# Fitting a nanobody to Dps

Dps is a bacterial protein that protects DNA during starvation. The site considered here is a mostly helical surface with both charged and nonpolar side chains.

Target sequence: MSKHPALLEHELFNEKTTIELVALLNQSLADTLDLAYQTKQAHWNVKGPNFYGLHLLFDQLYIQLGTTVDDMAERAVALGGQALGTIRAAGSASHLEEYPLDAKQSMVHVNALIDRYSDYTSRVRHAIRKAEKLGDQDTADLYTSVSRAMDKALWMLTASQDA

Starting nanobody: EVQLVESGGGLVQPGGSLTLSCAASGFTFSDYPMAWYRQAPGKKRELVAGIATDGDTLYMDSVKGRFTISRDNAKNSVYLQMNSLRAEDTAVYYCATMYFEYDEDTDYDKPTPLWGQGTLVTVSS

Backbone model:
């Protein structure tokens, strides 16, 4: 019988801390899945001025969120937890406001996404502090990279606003 | 105190050059994308250029090739080098970012648009 190293990542934290980190990651995963599909909703439905540029921007943002989904889910599993990434799980857990499903004009979509990305970024920045307080600097670093990507997303979305 | 302060505006002839500066204080400047906006008399405020924390840049079409945005994180500053200036570039220029301020009441960072007071650029013969 071979011995494994005792220091797998999920063995670095006690059970209570692991439960809190996994819960944090699964909440963020739900928010991220919701944001991704709201972004895709905007991509499918945008009309009017600057259609082509916005159509491409929204899809680029959607694709980038897919990487974030994987990172959060896989970190939760690496900590010894379970990723909760089904559509129904995300829909029931997400803290994001529902998307205006009757939106048509490009600026309605841009402004709706700015609001949701701003709220999401606030939650991600809170998650950095939570992970640091729990002593998991790797999870804090994951959230820091997400925060920087979201700042860039907001910068691109605000650049698309009419003055 | 969190603030942005623009400088470097002035009167310049068409075809001339000018460098605008924006000094940031009271927050971790290197964590935020920065942008320059302008507002000409009787017009809406519009984006001119932006620079992300990774150095990626964005320009409005009419200034592309003439203006260059840059940042110096050691000096907490963002710059706009304006070359080949035209009369239509006359405006008040603002630097801006979306600042996330910790809100003790909610325990979350609140997104807060942060603007400087502006610096006037006049392009005239």

All structures and outcomes here are computed, not measured. Numbering runs sequentially along each chain, without an antibody scheme, and residues are the nanobody's unless marked Dps. Each mutant is made from and compared with the working design, the best so far.

## 1. Tyr102 to Phe, Tyr108 to Gln

Q: In CDR3, Tyr102 rests against Dps Arg129, and Tyr108 against Dps Arg123 and His126. Does this mutant hold on more tightly?

A: Seemingly not; its predicted grip loosens. No reliable pose emerges. Losing either the hydroxyl at 102 or the ring at 108 could be responsible.

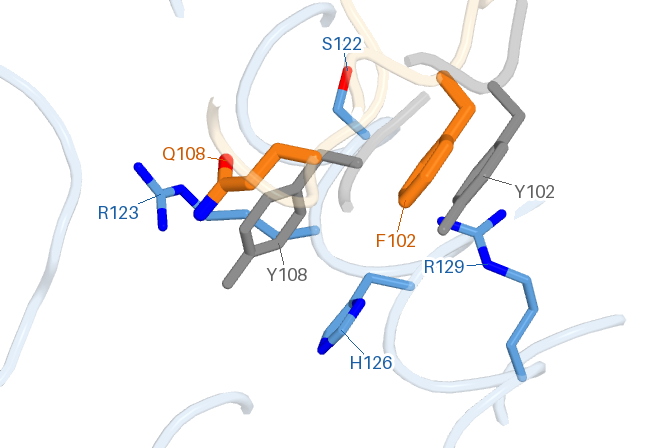
Tyr108 to Gln and Tyr102 to Phe, old side chains gray and new orange, with Dps Arg123, His126 and Arg129 in blue. These views use one predicted model apiece and draw its polar contacts as dashes; some don't hold up in repeat predictions, and the text doesn't count them.

## 2. Met98 to Asp, Glu104 to Asp, Pro111 to Tyr

Q: Of these CDR3 residues, only Pro111 makes steady contact, with Dps Ser118. Is the trio an upgrade?

A: No, it's a large predicted downgrade. The binding geometry is uncertain; removing proline may loosen the loop, but the aspartates could also contribute.

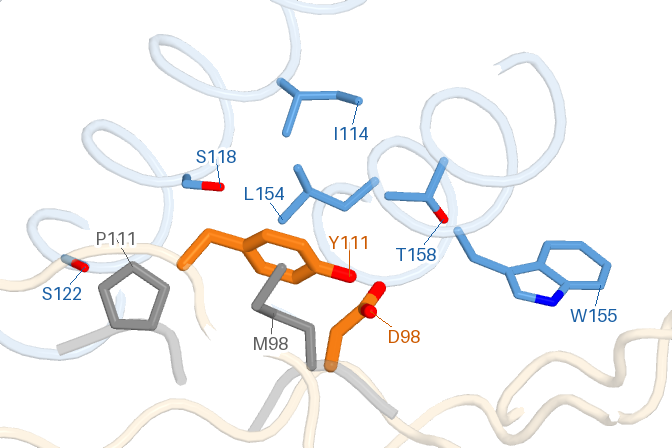
Pro111 to Tyr and Met98 to Asp, overlaid on the earlier pose near Dps Ser118 and Trp155.

## 3. Asp109 to Thr

Q: Asp109 in CDR3 forms salt bridges with Dps Arg125 and Arg129, and a backbone hydrogen bond to Dps Ser122. How does this mutant compare?

A: Its predicted affinity falls short. No dependable pose results, but neutral threonine cannot form salt bridges, which probably explains the loss.

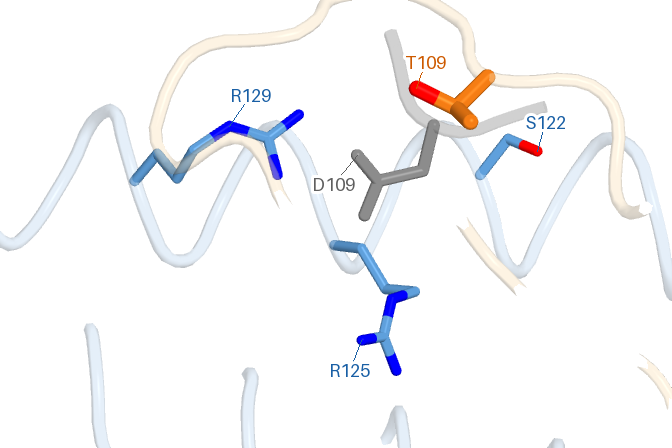
Asp109 to Thr, overlaid on the earlier pose beside Dps Ser122, Arg125 and Arg129.

## 4. Tyr108 to Phe

Q: Tyr108 lies against Dps Arg123 and His126. What would you expect removing its hydroxyl to do to binding?

A: Probably strengthen it, by prediction, and this becomes the working design. Phe108 keeps both contacts, suggesting the ring suffices. Elsewhere, framework Tyr37 and Arg45 gain contacts, Ala52 and Phe100 lose some packing, and Asp54 switches its salt bridge from Dps Lys152 to Dps Arg148.

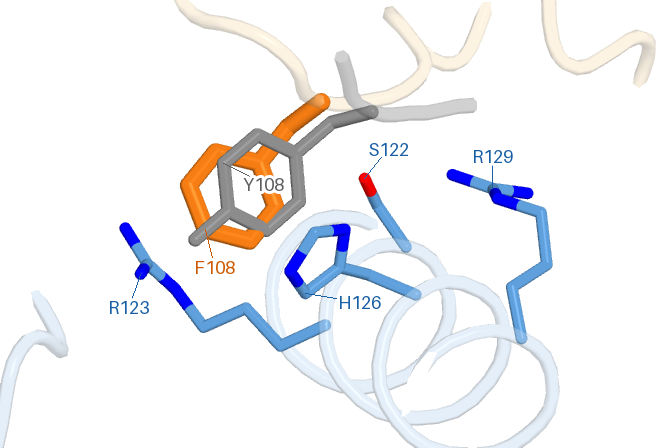
Tyr108 to Phe beside Dps Arg123 and His126.

## 5. Phe100 to Tyr

Q: Phe100 in CDR3 sits on Dps Thr121, Ser122 and Arg125. Does tyrosine tighten the hold?

A: Seemingly not; the modelled grip stays similar, so Phe100 stays. Tyrosine keeps those contacts, and Met98 reaches Dps Ser118. The hydroxyl appears merely tolerated.

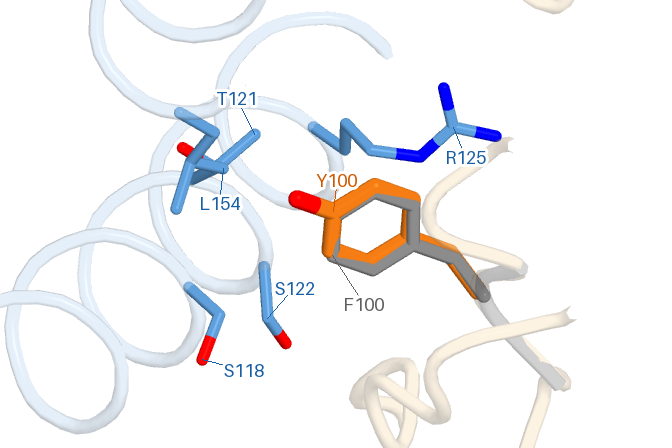
Phe100 to Tyr beside Dps Thr121, Ser122 and Arg125.

## 6. Asp107 to Leu

Q: Asp107 in CDR3 only grazes Dps His126. Is leucine an upgrade?

A: No, it's a computed downgrade. Leu107 makes a backbone hydrogen bond to that histidine, while Arg45 loses Dps Ala163. These contacts hardly explain the result; perhaps this peripheral position prefers a polar side chain.

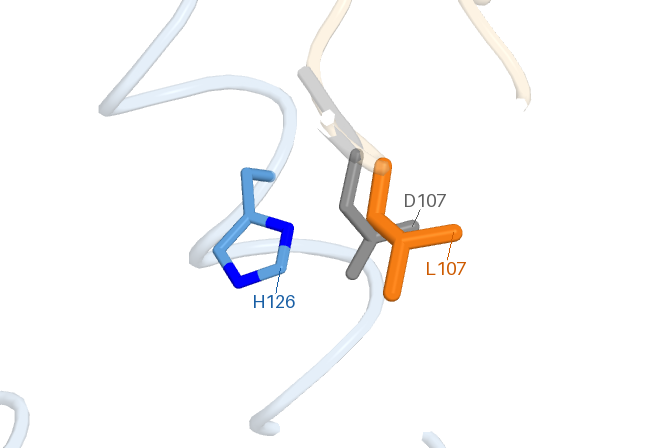
Asp107 to Leu beside Dps His126.

## 7. Gly50 to Arg, Ala52 to Ile

Q: Both original CDR2 residues brush Dps Trp155. How does this mutant compare in affinity?

A: It is predicted to fall far short, with no trustworthy pose. Either larger side chain may crowd the tryptophan.

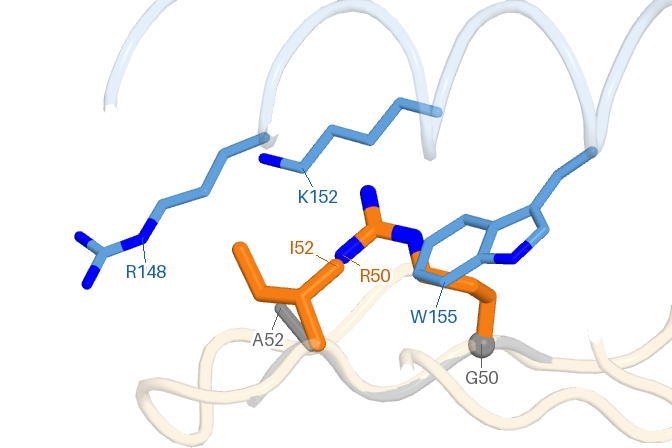
Gly50 to Arg and Ala52 to Ile, overlaid on the earlier pose near Dps Arg148, Lys152 and Trp155.

## 8. Ala52 to Trp, Phe108 to Asn

Q: Ala52 scarcely reaches Dps Trp155, while Phe108 leans on Dps Arg123 and His126. What should this pair do to binding?

A: Weaken it greatly, the prediction says. The pose is unresolved; crowding at 52 and losing the ring at 108 are both plausible causes.

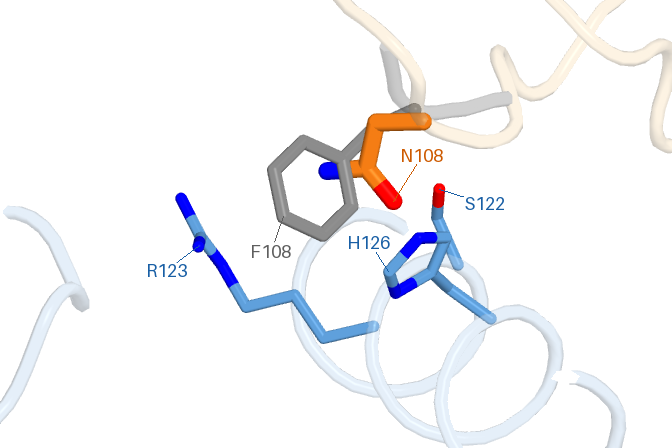
Phe108 to Asn beside Dps Ser122, Arg123 and His126.

## 9. Tyr32 to Asp, Pro33 to His

Q: In CDR1, Tyr32 skims Dps Arg125, and Pro33 nestles against Dps Asp151 and Trp155. Does this mutant hold on more tightly?

A: Seemingly not; its computed grip loosens sharply, leaving no clear pose. Histidine may not fit where compact proline does, though Asp32 could share the blame.

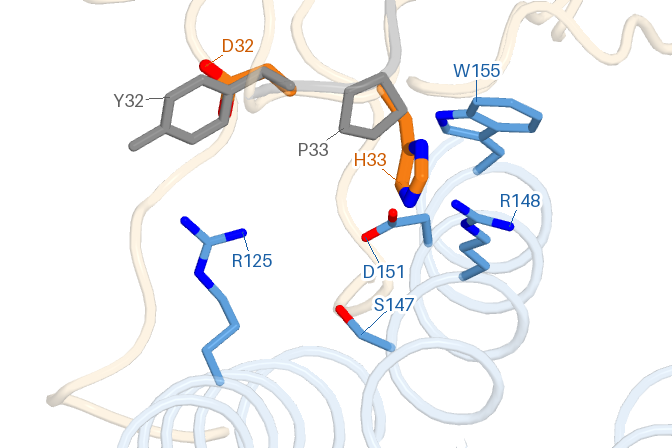
Pro33 to His and Tyr32 to Asp, overlaid on the earlier pose near Dps Arg125, Asp151 and Trp155.

## 10. Leu58 to Asp, Asp109 to Thr

Q: Leu58 in CDR2 contacts Dps Trp155, and Asp109 pairs with Dps Arg125 and Arg129. Is this mutant an upgrade?

A: No, it's a steep predicted downgrade, without a reliable pose. Thr109 is already unfavorable alone, and a charge against the tryptophan may add to the cost.

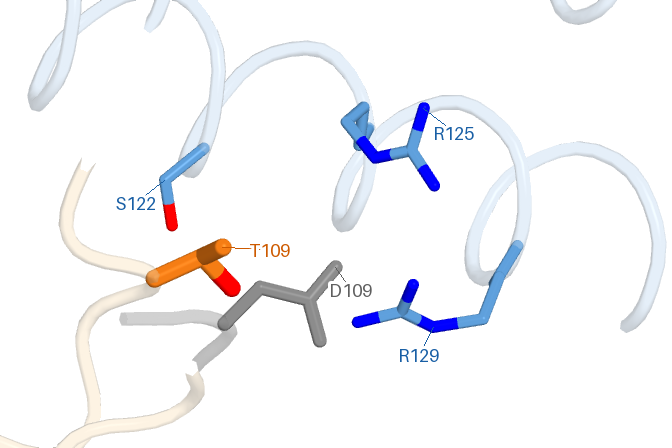
Asp109 to Thr, overlaid on the earlier pose near Dps Arg125 and Arg129.

## 11. Phe29 to Ser, Phe108 to Tyr, Asp109 to Thr

Q: Phe29 in CDR1 has no steady target contact, Phe108 meets Dps Arg123 and His126, and Asp109 bridges Dps Arg125 and Arg129. How does this mutant compare?

A: Its modelled affinity falls short. Ser29 stays off the interface. Tyr108 hydrogen-bonds to Dps Asp119 and lies against Dps Ser122 and Arg123. Thr109 merely grazes Dps Ser122, and Phe100 loses some packing. The missing salt bridges are the likeliest cause.

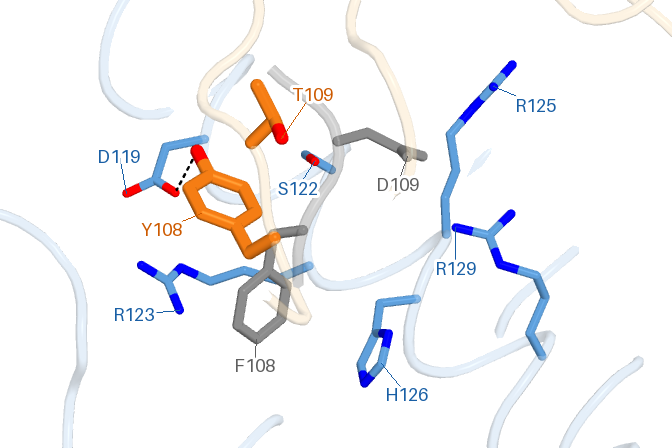
Phe108 to Tyr and Asp109 to Thr near Dps Asp119, Ser122, Arg123 and Arg125.

## 12. Leu58 to Trp, Asp109 to Ser

Q: Leu58 touches Dps Trp155, and Asp109 engages Dps Ser122, Arg125 and Arg129. What would you expect these mutations to do to binding?

A: Probably weaken it greatly, by prediction. No convincing pose appears. Serine lacks the charge for salt bridges, and tryptophan may be too bulky at 58.

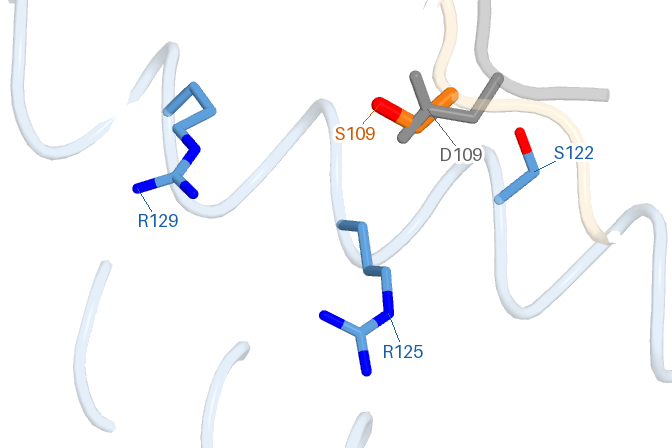
Asp109 to Ser beside Dps Ser122, Arg125 and Arg129.

## 13. Asp56 to Tyr, Phe100 to His

Q: Asp56 in CDR2 forms a salt bridge with Dps Lys152, and Phe100 covers Dps Thr121, Ser122 and Arg125. Is this mutant's hold tighter?

A: Seemingly not; its predicted grip is far looser and its placement uncertain. The lost charge pair or the smaller, more polar ring could be responsible.

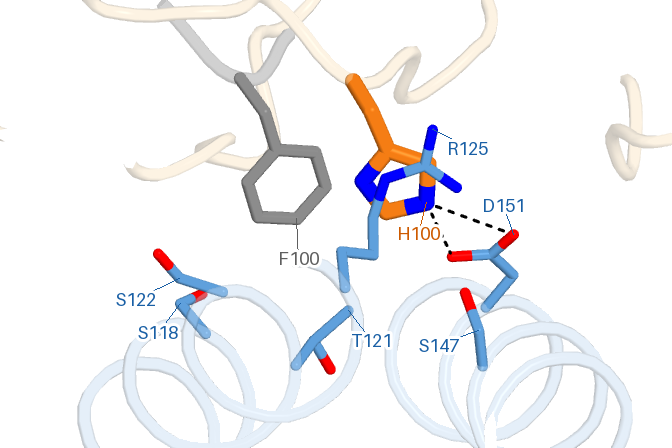
Phe100 to His beside Dps Thr121, Ser122 and Arg125.

## 14. Leu58 to Met, Phe100 to Tyr

Q: Leu58 rests on Dps Trp155, and Phe100 on Dps Thr121, Ser122 and Arg125. Is this pair an upgrade?

A: Yes, a predicted upgrade, and both join the working design. Each keeps its contacts, Met98 meets Dps Ser118, and Arg45 trades Dps Ala163 for a hydrogen bond to Dps Gln161. Since Tyr100 alone changes little, Met58 seems decisive in this pairing, perhaps because its flexible chain molds to the tryptophan.

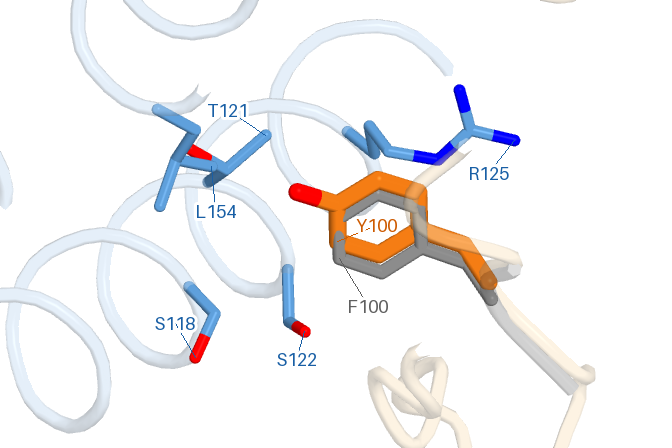
Phe100 to Tyr near Dps Ser118, Thr121, Ser122 and Arg125.

## 15. Tyr32 to Gln, Thr53 to Ser, Phe108 to Tyr

Q: Tyr32 brushes Dps Arg125, Thr53 in CDR2 brushes Dps Arg148, and Phe108 lies on Dps Arg123 and His126. How does this mutant compare?

A: It far outperforms the working design in predicted affinity, and all three mutations are kept. Gln32 and Tyr108 touch what their predecessors do, while Ser53 makes no steady contact. Tyr100 gains Dps Ser118, and Arg45 loses its hydrogen bond. Asp31 gains a salt bridge and backbone hydrogen bond to Dps Arg125, so CDR1 may sit better, though no single mutation can be credited.

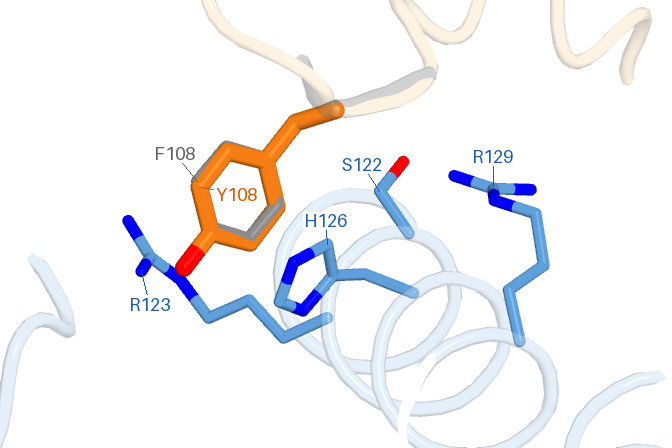
Phe108 to Tyr beside Dps Arg123 and His126.

## What Dps wants from a binder

Mutant 15 is the best overall, predicted to bind far better than the start. It carries Gln32, Ser53, Met58 and Tyr100, with the original Tyr108 restored.

Final nanobody: EVQLVESGGGLVQPGGSLTLSCAASGFTFSDQPMAWYRQAPGKKRELVAGIASDGDTMYMDSVKGRFTISRDNAKNSVYLQMNSLRAEDTAVYYCATMYYEYDEDTDYDKPTPLWGQGTLVTVSS

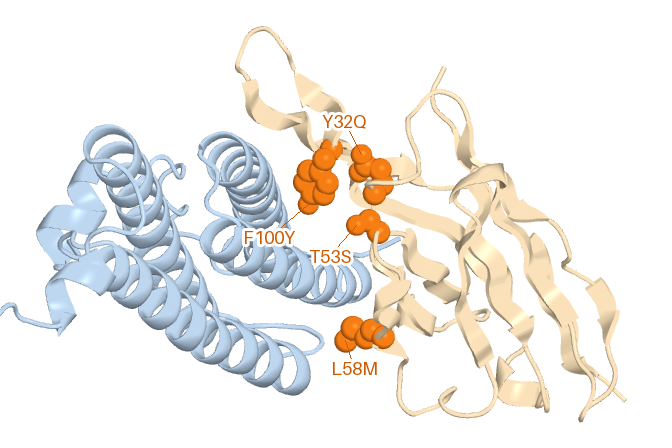
The final complex, with Dps pale blue, the nanobody pale orange and side chains that differ from the start as orange spheres.

The predictions favor acidic side chains facing the site's positive charges. The clearest case is Asp109, paired with Dps Arg125 and Arg129; Asp31, Asp54 and Asp56 meet Dps Arg125, Arg148 and Lys152, respectively. They also favor phenylalanine or tyrosine at 100 and 108, lying against the helical surface, and nonpolar packing around Dps Trp155 from compact Pro33 and flexible Met58.

They argue against removing the charge at 109 or placing leucine at 107. More tentatively, since these mutations come only in combinations, they disfavor bulk at 50 and 52, charge or a large ring at 58, histidine at 100, amides at 108, and replacing Pro33 or Pro111.